# Recognizing a charged helix and a strand edge on an HMA domain

This site posed a mixed chemical problem. A helix carried hydrophobic side chains among acidic and basic ones, while a neighbouring strand offered backbone hydrogen bonds. A binder had to cover the hydrophobic surface without stranding the charges around it.

The target was an HMA domain-containing protein from Pentapetalae: MANVVELKVGLHCDECIKKILRAIKKIEDIETYDIDKQLSKVTVTGNVTTEEVIKVIHKVGKQASNWGQQEPSADNCYSYSV

The starting binder was an antibody Fv: VH: QVQLVQSGAEVKKPGSSVKVSCKASGGSLDLLFISWVRQAPGQGLEWMGWIFSILGSTNYAQKFQGRVIITADESSNTAYMELNSLKSEDTAVYYCAKLYNYIMGIRLILNDPDFDIWGQGTMVTVSS VL: DIVLTQTPLSLPVSLGDQASISCRSSQSVVFSDGDTYLHWYLQKPGQSPKLLIYKVSNRASGVPDRFSGSGSGTDFTLKISRVEAEDLGVYFCSQLDLSDRITFGAGTKLELK

Co-folded model of the target and the binder:
Amino acid sequence: MANVVELKVGLHCDECIKKILRAIKKIEDIETYDIDKQLSKVTVTGNVTTEEVIKVIHKVGKQASNWGQQEPSADNCYSYSV
Amino acid sequence: QVQLVQSGAEVKKPGSSVKVSCKASGGSLDLLFISWVRQAPGQGLEWMGWIFSILGSTNYAQKFQGRVIITADESSNTAYMELNSLKSEDTAVYYCAKLYNYIMGIRLILNDPDFDIWGQGTMVTVSS
Amino acid sequence: DIVLTQTPLSLPVSLGDQASISCRSSQSVVFSDGDTYLHWYLQKPGQSPKLLIYKVSNRASGVPDRFSGSGSGTDFTLKISRVEAEDLGVYFCSQLDLSDRITFGAGTKLELK
Repeated sequence: MANVVELKVGLHCDECIKKILRAIKKIEDIETYDIDKQLSKVTVTGNVTTEEVIKVIHKVGKQASNWGQQEPSADNCYSYSV
Repeated sequence: QVQLVQSGAEVKKPGSSVKVSCKASGGSLDLLFISWVRQAPGQGLEWMGWIFSILGSTNYAQKFQGRVIITADESSNTAYMELNSLKSEDTAVYYCAKLYNYIMGIRLILNDPDFDIWGQGTMVTVSS
Repeated sequence: DIVLTQTPLSLPVSLGDQASISCRSSQSVVFSDGDTYLHWYLQKPGQSPKLLIYKVSNRASGVPDRFSGSGSGTDFTLKISRVEAEDLGVYFCSQLDLSDRITFGAGTKLELK
């Protein structure tokens, strides 16, 4: 059964977007991806839950919240060797 | 801005293969849908396929299915197009290009770039 | 796959003429965002193609306003209000389909009489 997961995530540079995509890609049940840099919005569909997607995003050091909630804390978009 | 630089011209015999490279500079190739488009002398443009390497996705034109292999190497920021079983009809200029920011099922709404990007083209001549 | 039929294949003009190029698609394609991904490219001699019009009617950056695109469904048109020498070359339409495949028209050569 397909769910729609909509998240607010800091998406200020290509390295941030790459981190997010690589993290989310590890979830095998995702059907579609939508990255909106202007809105700082990540949308995925598939047999996934909001909690699962937030967890993998947190693992790469990015903050995420449900779309329409309090804005995520400012993230450093800069990709560094740490 | 991202630039695409292709490998040099090649002369091939019928029945052989060719592999053309396309190196990106000024940005990551991984976030681009890289298409390969060819143009025979005096003819129009013919789309061969695309790769979106960060998600491991490819799509090929039906005409080239089974003969073309499109790959990418993240560490060298380079895409490749290999065309097998060459015929004289395959004589053409081969372009790599970023044509779209969006395909069905993978929507990437990125600020930059909204423009097309074309490599300089690679002439491949197939003659006996 | 979509077939794009361009007419005419050759369009002789004098500088200052109006020019009109047609692209007909074998099927109507509208994406979920309401857009049709029908683009126009210009290829000048010895050069790679360059985007001129995207999504039917939007001019790419740096494209003069003498170029306009229009159409819907299966019928699309590129117009040049006053042809200049730098406009000579081959014009291609292109369309992205719902299977994420790309098709080009055969091209229209805009050339001096």

Numbering runs sequentially along each chain, not by an antibody scheme. All structures and effects described here came from computational prediction, not measurement.

Initially, VH CDR-H1 and CDR-H2 lay against the target helix from D14 to K25, CDR-H3 followed the target backbone from Y33 to K37, and framework VH E74 paired with target R22. Each variant was compared with the template, the best design up to that point.

## CDR-H2 and the strand edge

The first variant combined VH I54R and I106V. I54 had rested against target K18, L21 and R22, while I106 grazed target Y33. Provided both were present, the binder's hold was predicted to loosen greatly. No reliable pose emerged. Arginine may have been repelled by the basic helix, though its effect was not isolated.

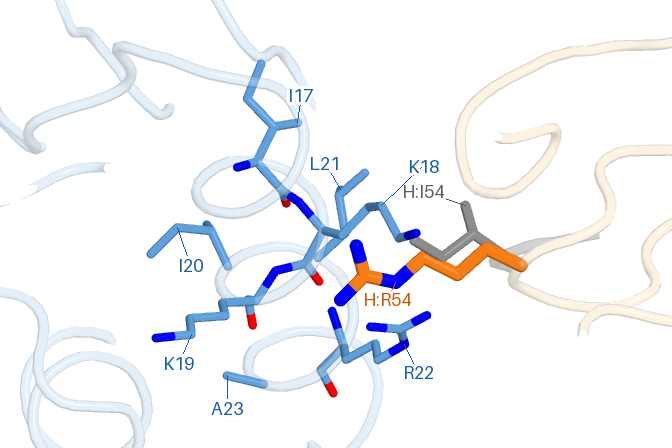
VH I54R overlaid on the template pose near target K18, L21 and R22, with the old side chain gray, the new one orange and target residues blue. Throughout, dashed lines are the polar contacts of just the one model drawn; only those that persist from model to model count as bonds in the text.

VH I54Y came with R107Y, replacing an arginine that formed a salt bridge to target D34 and backbone hydrogen bonds to Y33 and I35. Against the target, the pair made for a worse predicted binder. The pose shifted: VH Y54 hydrogen-bonded to target R22 and the K18 backbone, but VH Y107 found no stable contact. Weakened strand pairing probably outweighed the gains.

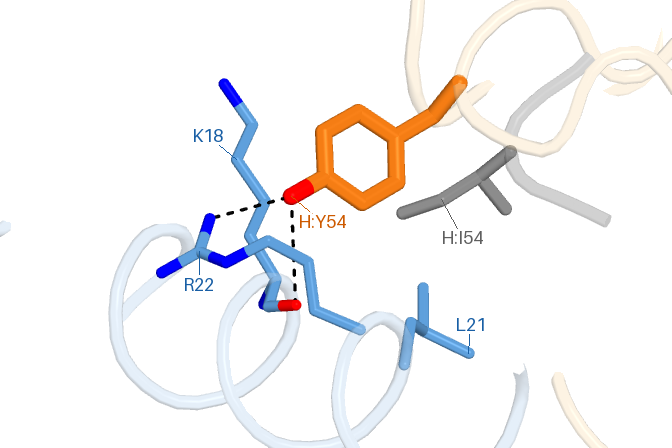
VH I54Y beside target K18, L21 and R22.

Next, VH I54R and R107Y together altered the same helix contact and strand anchor. The model said they weakened the interface severely. It could not place the binder with confidence. Since the preceding variant also carried R107Y, arginine appeared less suitable than tyrosine at VH 54.

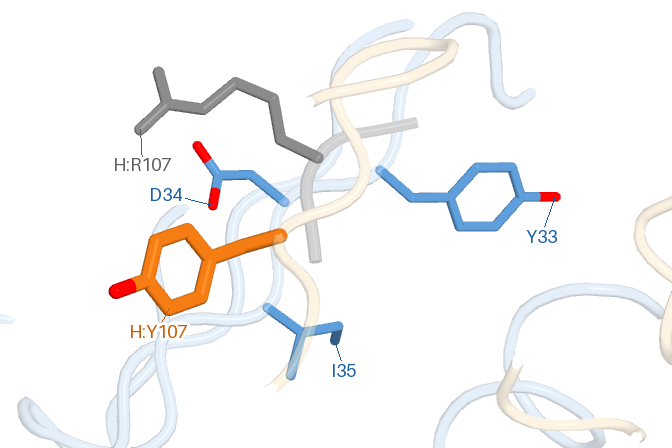
VH R107Y overlaid on the template pose near target Y33, D34 and I35.

## CDR-H1 and its neighbouring loops

VH D30S and L31Q replaced an aspartate that brushed target K18 and a leucine that covered target D14, I17 and K18. With both, the modelled binder held the target much more firmly, and this variant became the template. VH Q31 hydrogen-bonded to target D14, while VH S30 made no lasting contact. VH F52 and I106 now reached target L21, and this fuller hydrophobic cover may have helped. Neither substitution could be credited alone.

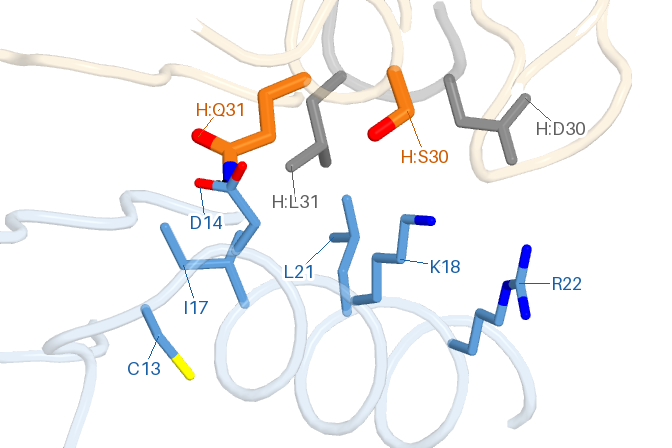
VH L31Q and D30S near target D14, I17 and K18.

VH S28T and Y102H changed residues that only skimmed target D14 and T32, respectively. Provided both were present, the hold was expected to loosen. VH T28 settled against target D14 and VH H102 grazed D34, but VH I54 lost target L21, VH L55 lost K25, and VH E74 lost a salt bridge to K18. These losses along the helix were the likely cost.

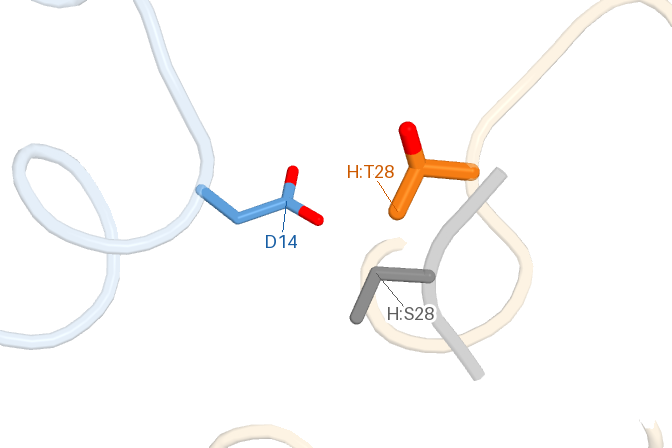
VH S28T beside target D14.

VH I106L was paired with L110F. I106 had lain against target L21 and Y33, whereas L110 had no regular partner. The combination made for a far worse predicted binder. No dependable pose remained to explain it, although either change in shape might have disturbed CDR-H3.

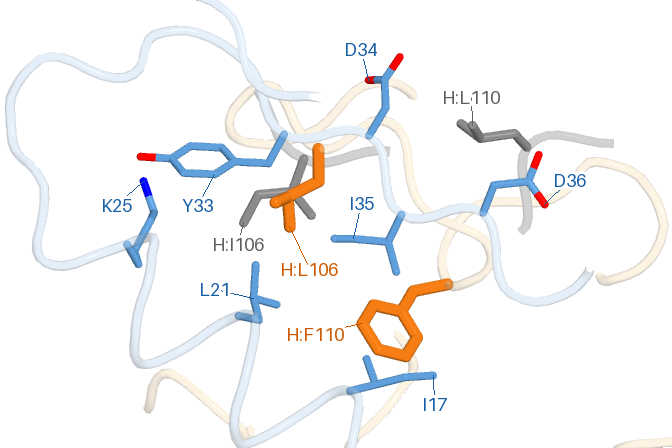
VH I106L and L110F overlaid on the template pose near target L21, Y33 and I35.

VH Q31K and S53N replaced the glutamine bonded to target D14 and a serine at the fringe of target R22. The model said the pair weakened the interface sharply. The binder's placement became uncertain. Lysine might have been expected to pair with D14, but target K18 was also close, and S53N could equally have been responsible.

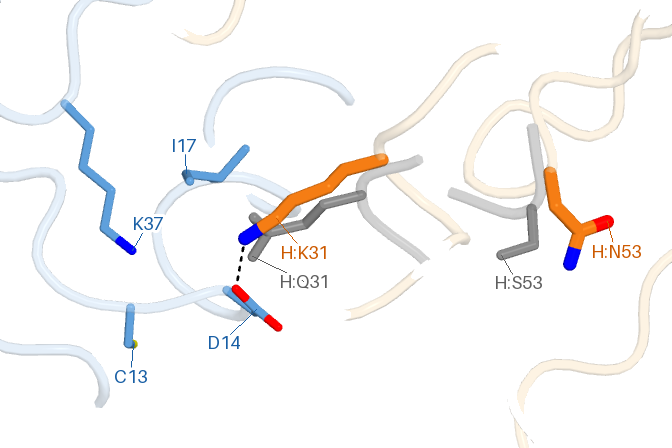
VH Q31K and S53N, shown with target C13, D14, I17 and K37.

## The helix face

VH I54L came with P113E. I54 had contacted target K18 and L21, with a hydrogen bond from its backbone to R22, while P113 had no persistent contact. With both, the binder was predicted to hold more firmly, and they entered the template. VH L54 lay against target D14, I17 and K18, and VH S30 bonded to D14. Leucine's shape may have suited the helix better, but VH E113, although without a target partner, could have influenced the loop.

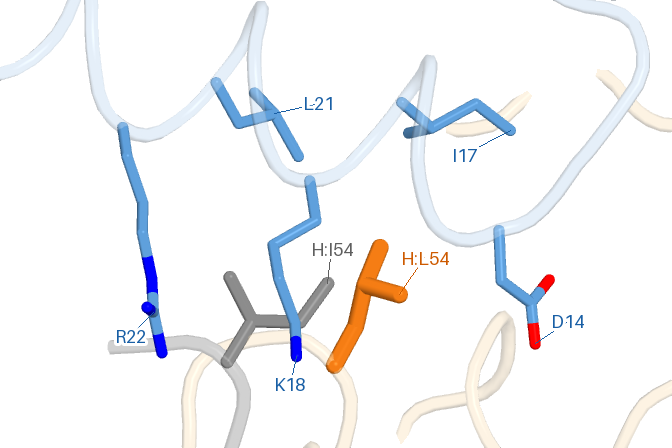
VH I54L among target D14, I17, K18, L21 and R22.

VH L55I, alone, altered the residue resting on target K25. Provided it was present, the computed hold loosened greatly. Isoleucine met target L21 instead, and VH S28 and Q31 lost contacts with target D14. Branching closer to the backbone probably sacrificed the reach to K25 and unsettled the fit further along the helix.

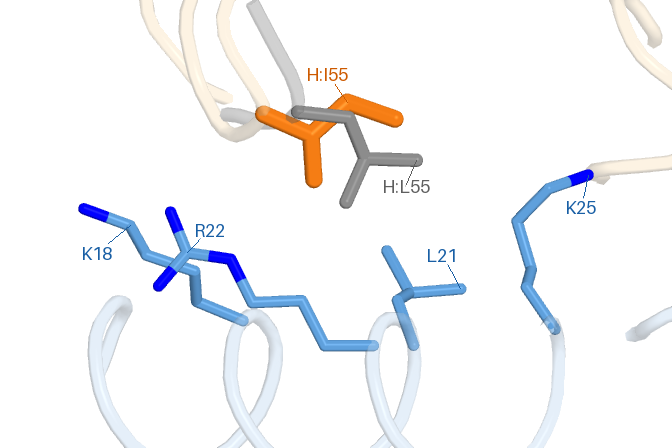
VH L55I near target L21 and K25.

VH Q31L gave up the hydrogen bond to target D14 and restored the original leucine. This made for a better predicted binder, which became the template. In a shifted pose, VH L31 covered target D14, I17 and K18, while VH S28 hydrogen-bonded to D14 and K18. Hydrophobic cover, with a neighbour supplying the polar bonds, apparently served better here. The earlier gain therefore may have owed more to D30S than to glutamine.

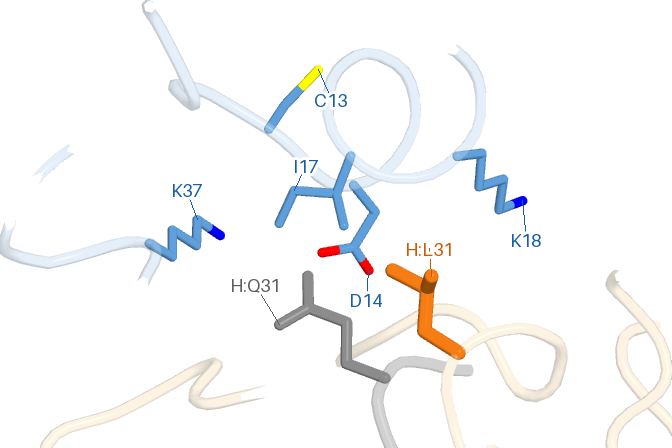
VH Q31L beside target D14, I17 and K18.

VH S30D and L54V changed a serine bonded to target K18 and a leucine now spanning target K18, L21 and R22. The model said they left the interface about as strong as before. VH D30 formed a salt bridge to K18, while VH V54 kept K18 and R22 but lost L21. The differences may have been minor or may have cancelled, and the template stayed.

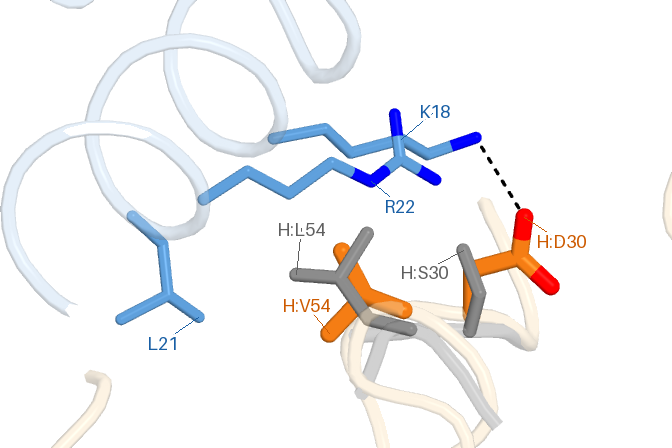
VH L54V and S30D near target K18, L21 and R22.

VH L54K placed a single new charge where leucine had met target K18, L21 and R22. With it, the binder was predicted to hold far less firmly. No credible pose was found. Repulsion from K18 and R22 was the likely cause, consistent with both arginine variants.

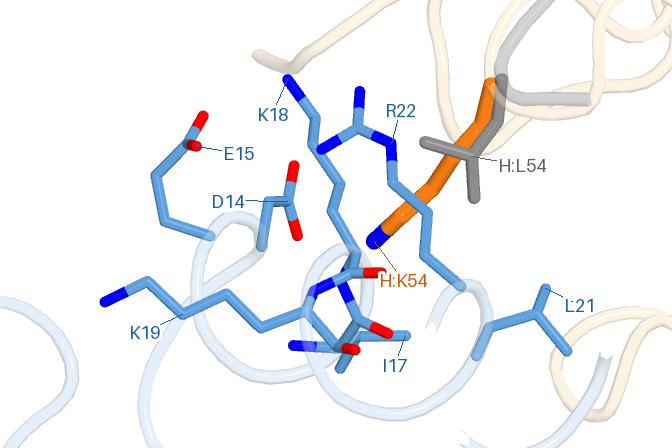
VH L54K overlaid on the template pose near target K18, L21 and R22.

## Around target D14, K18 and R22

VH S28N replaced the serine that bonded to target D14 through its backbone and also to K18. Provided asparagine was present, the hold was expected to stay about the same. It touched both residues and kept the K18 bond, suggesting that another small polar group could fill this role. It was not carried forward.

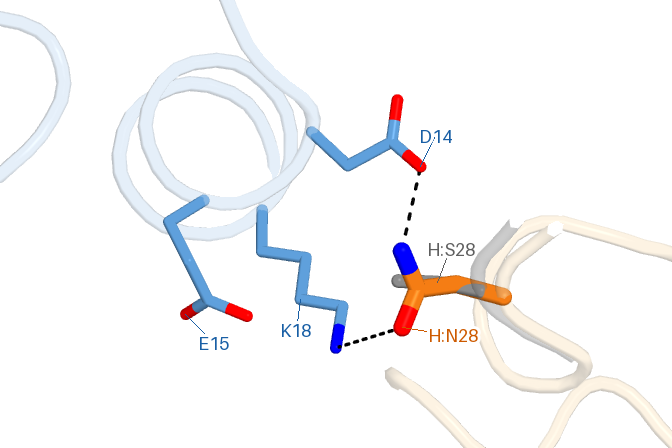
VH S28N near target D14, E15 and K18.

VH L31D and L108V changed two leucines, the first covering target D14, I17 and K18, the second target L21 and I35. Together they made for a much worse predicted binder. The model settled on no trustworthy pose. Aspartate may have been repelled by D14, and valine may have been too short to bridge helix and strand.

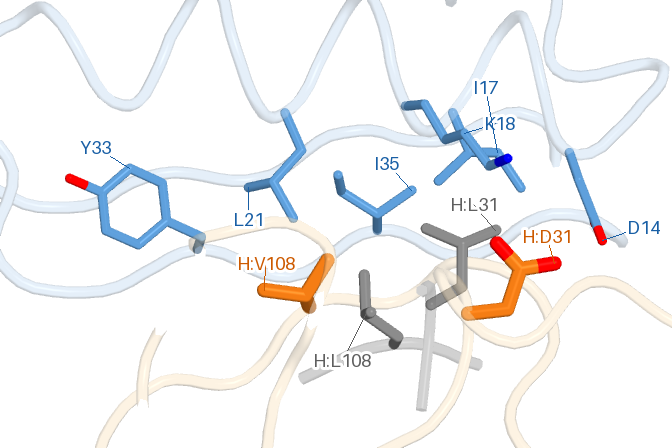
VH L31D and L108V overlaid on the template pose near target D14, I17, L21 and I35.

VH G27S and L31F replaced a glycine skimming target D14 and the leucine over target D14, I17 and K18. The model said the interface remained about equally strong, so the template stood. VH F31 covered the same residues, while VH S27 had no steady partner. The patch seemed to accept a larger hydrophobic group.

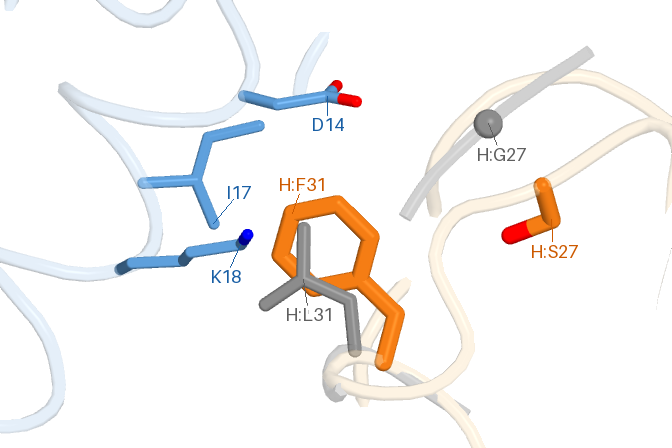
VH L31F and G27S near target D14, I17 and K18.

VH L54F accompanied Y102K. L54 had spanned target K18, L21 and R22, and Y102 had brushed target T32. With both, the modelled binder held less firmly. VH F54 kept those helix contacts and VH K102 formed a salt bridge to target D34, but the pose moved and VH S28 lost target D14 and K18. Either substitution could have pulled CDR-H1 out of place.

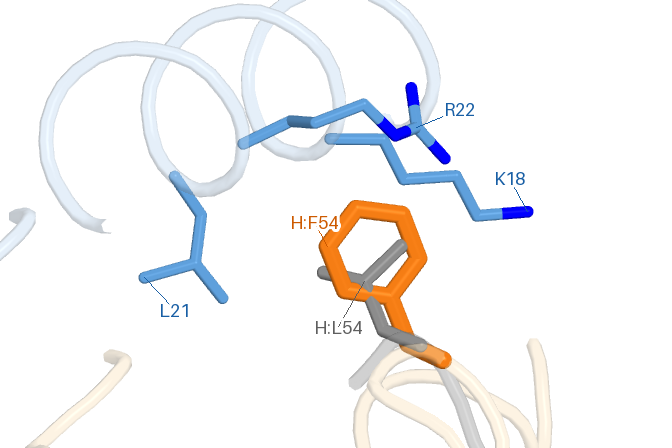
VH L54F beside target K18, L21 and R22.

VH L54S shortened the side chain lying across target K18, L21 and R22. Provided serine was present, the predicted hold was essentially unchanged, and the template was kept. VH S54 touched K18 and bonded through its backbone to R22. Hydrophobic bulk was apparently dispensable here.

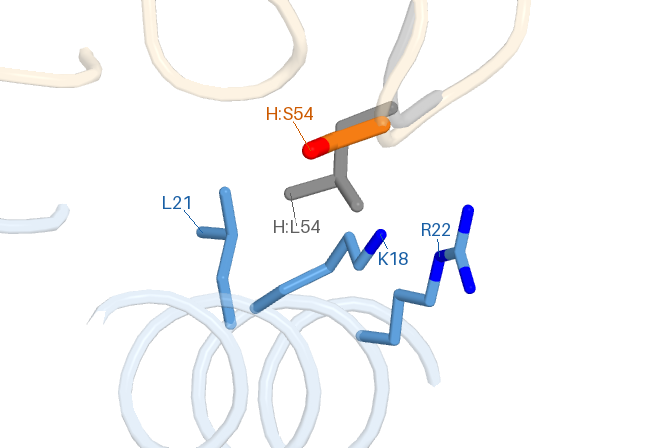
VH L54S near target K18, L21 and R22.

VH S30D and F115L replaced the serine bonded to target K18 and a phenylalanine with no consistent target contact. They made for a binder of much the same predicted strength and were not adopted. VH D30 again paired with K18, while VH E74 lost its salt bridge to target R22, perhaps an even exchange.

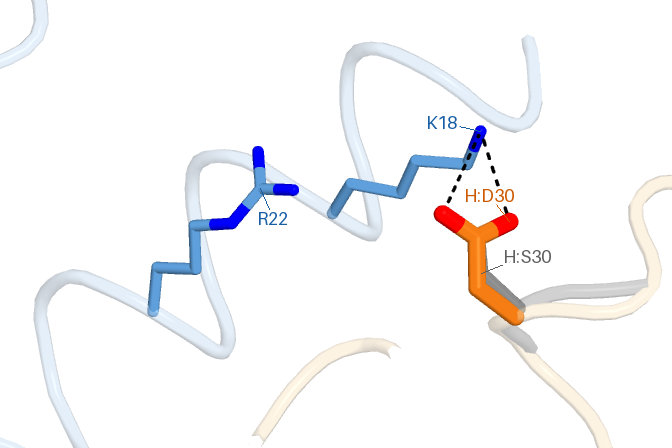
VH S30D near target K18 and R22.

## The interface as a whole

The best design was the template established by VH Q31L. It differed from the start by VH D30S, I54L and P113E, and had a confidently modelled interface with far stronger predicted binding.

Its sequence was: VH: QVQLVQSGAEVKKPGSSVKVSCKASGGSLSLLFISWVRQAPGQGLEWMGWIFSLLGSTNYAQKFQGRVIITADESSNTAYMELNSLKSEDTAVYYCAKLYNYIMGIRLILNDEDFDIWGQGTMVTVSS VL: DIVLTQTPLSLPVSLGDQASISCRSSQSVVFSDGDTYLHWYLQKPGQSPKLLIYKVSNRASGVPDRFSGSGSGTDFTLKISRVEAEDLGVYFCSQLDLSDRITFGAGTKLELK

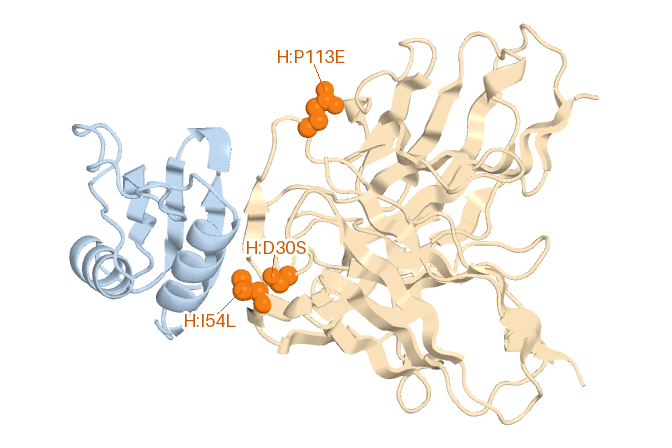
The final complex, with the target pale blue, the binder pale orange and side chains differing from the start as orange spheres.

Along the strand, the predictions favored keeping CDR-H3 intact. VH G105, R107 and I109 paired with the target backbone, R107 complemented target D34, and VH I106 and L108 joined F52 around target L21. Every variant altering VH 106, 107 or 108 fared worse, though always with a second substitution.

Along the helix, the predictions favored leucine at VH 55 for target K25, and leucine or possibly phenylalanine at VH 31 over target I17. Serine or asparagine at VH 28 and serine or aspartate at VH 30 served target K18, with VH E74 pairing with K18 and R22. VH 54 accepted small or aliphatic neutral residues.

The clearest things to avoid were positive charge at VH 54 and isoleucine at VH 55. Aromatic residues at VH 54 and either charge at VH 31 were also suspect, on evidence from paired substitutions only.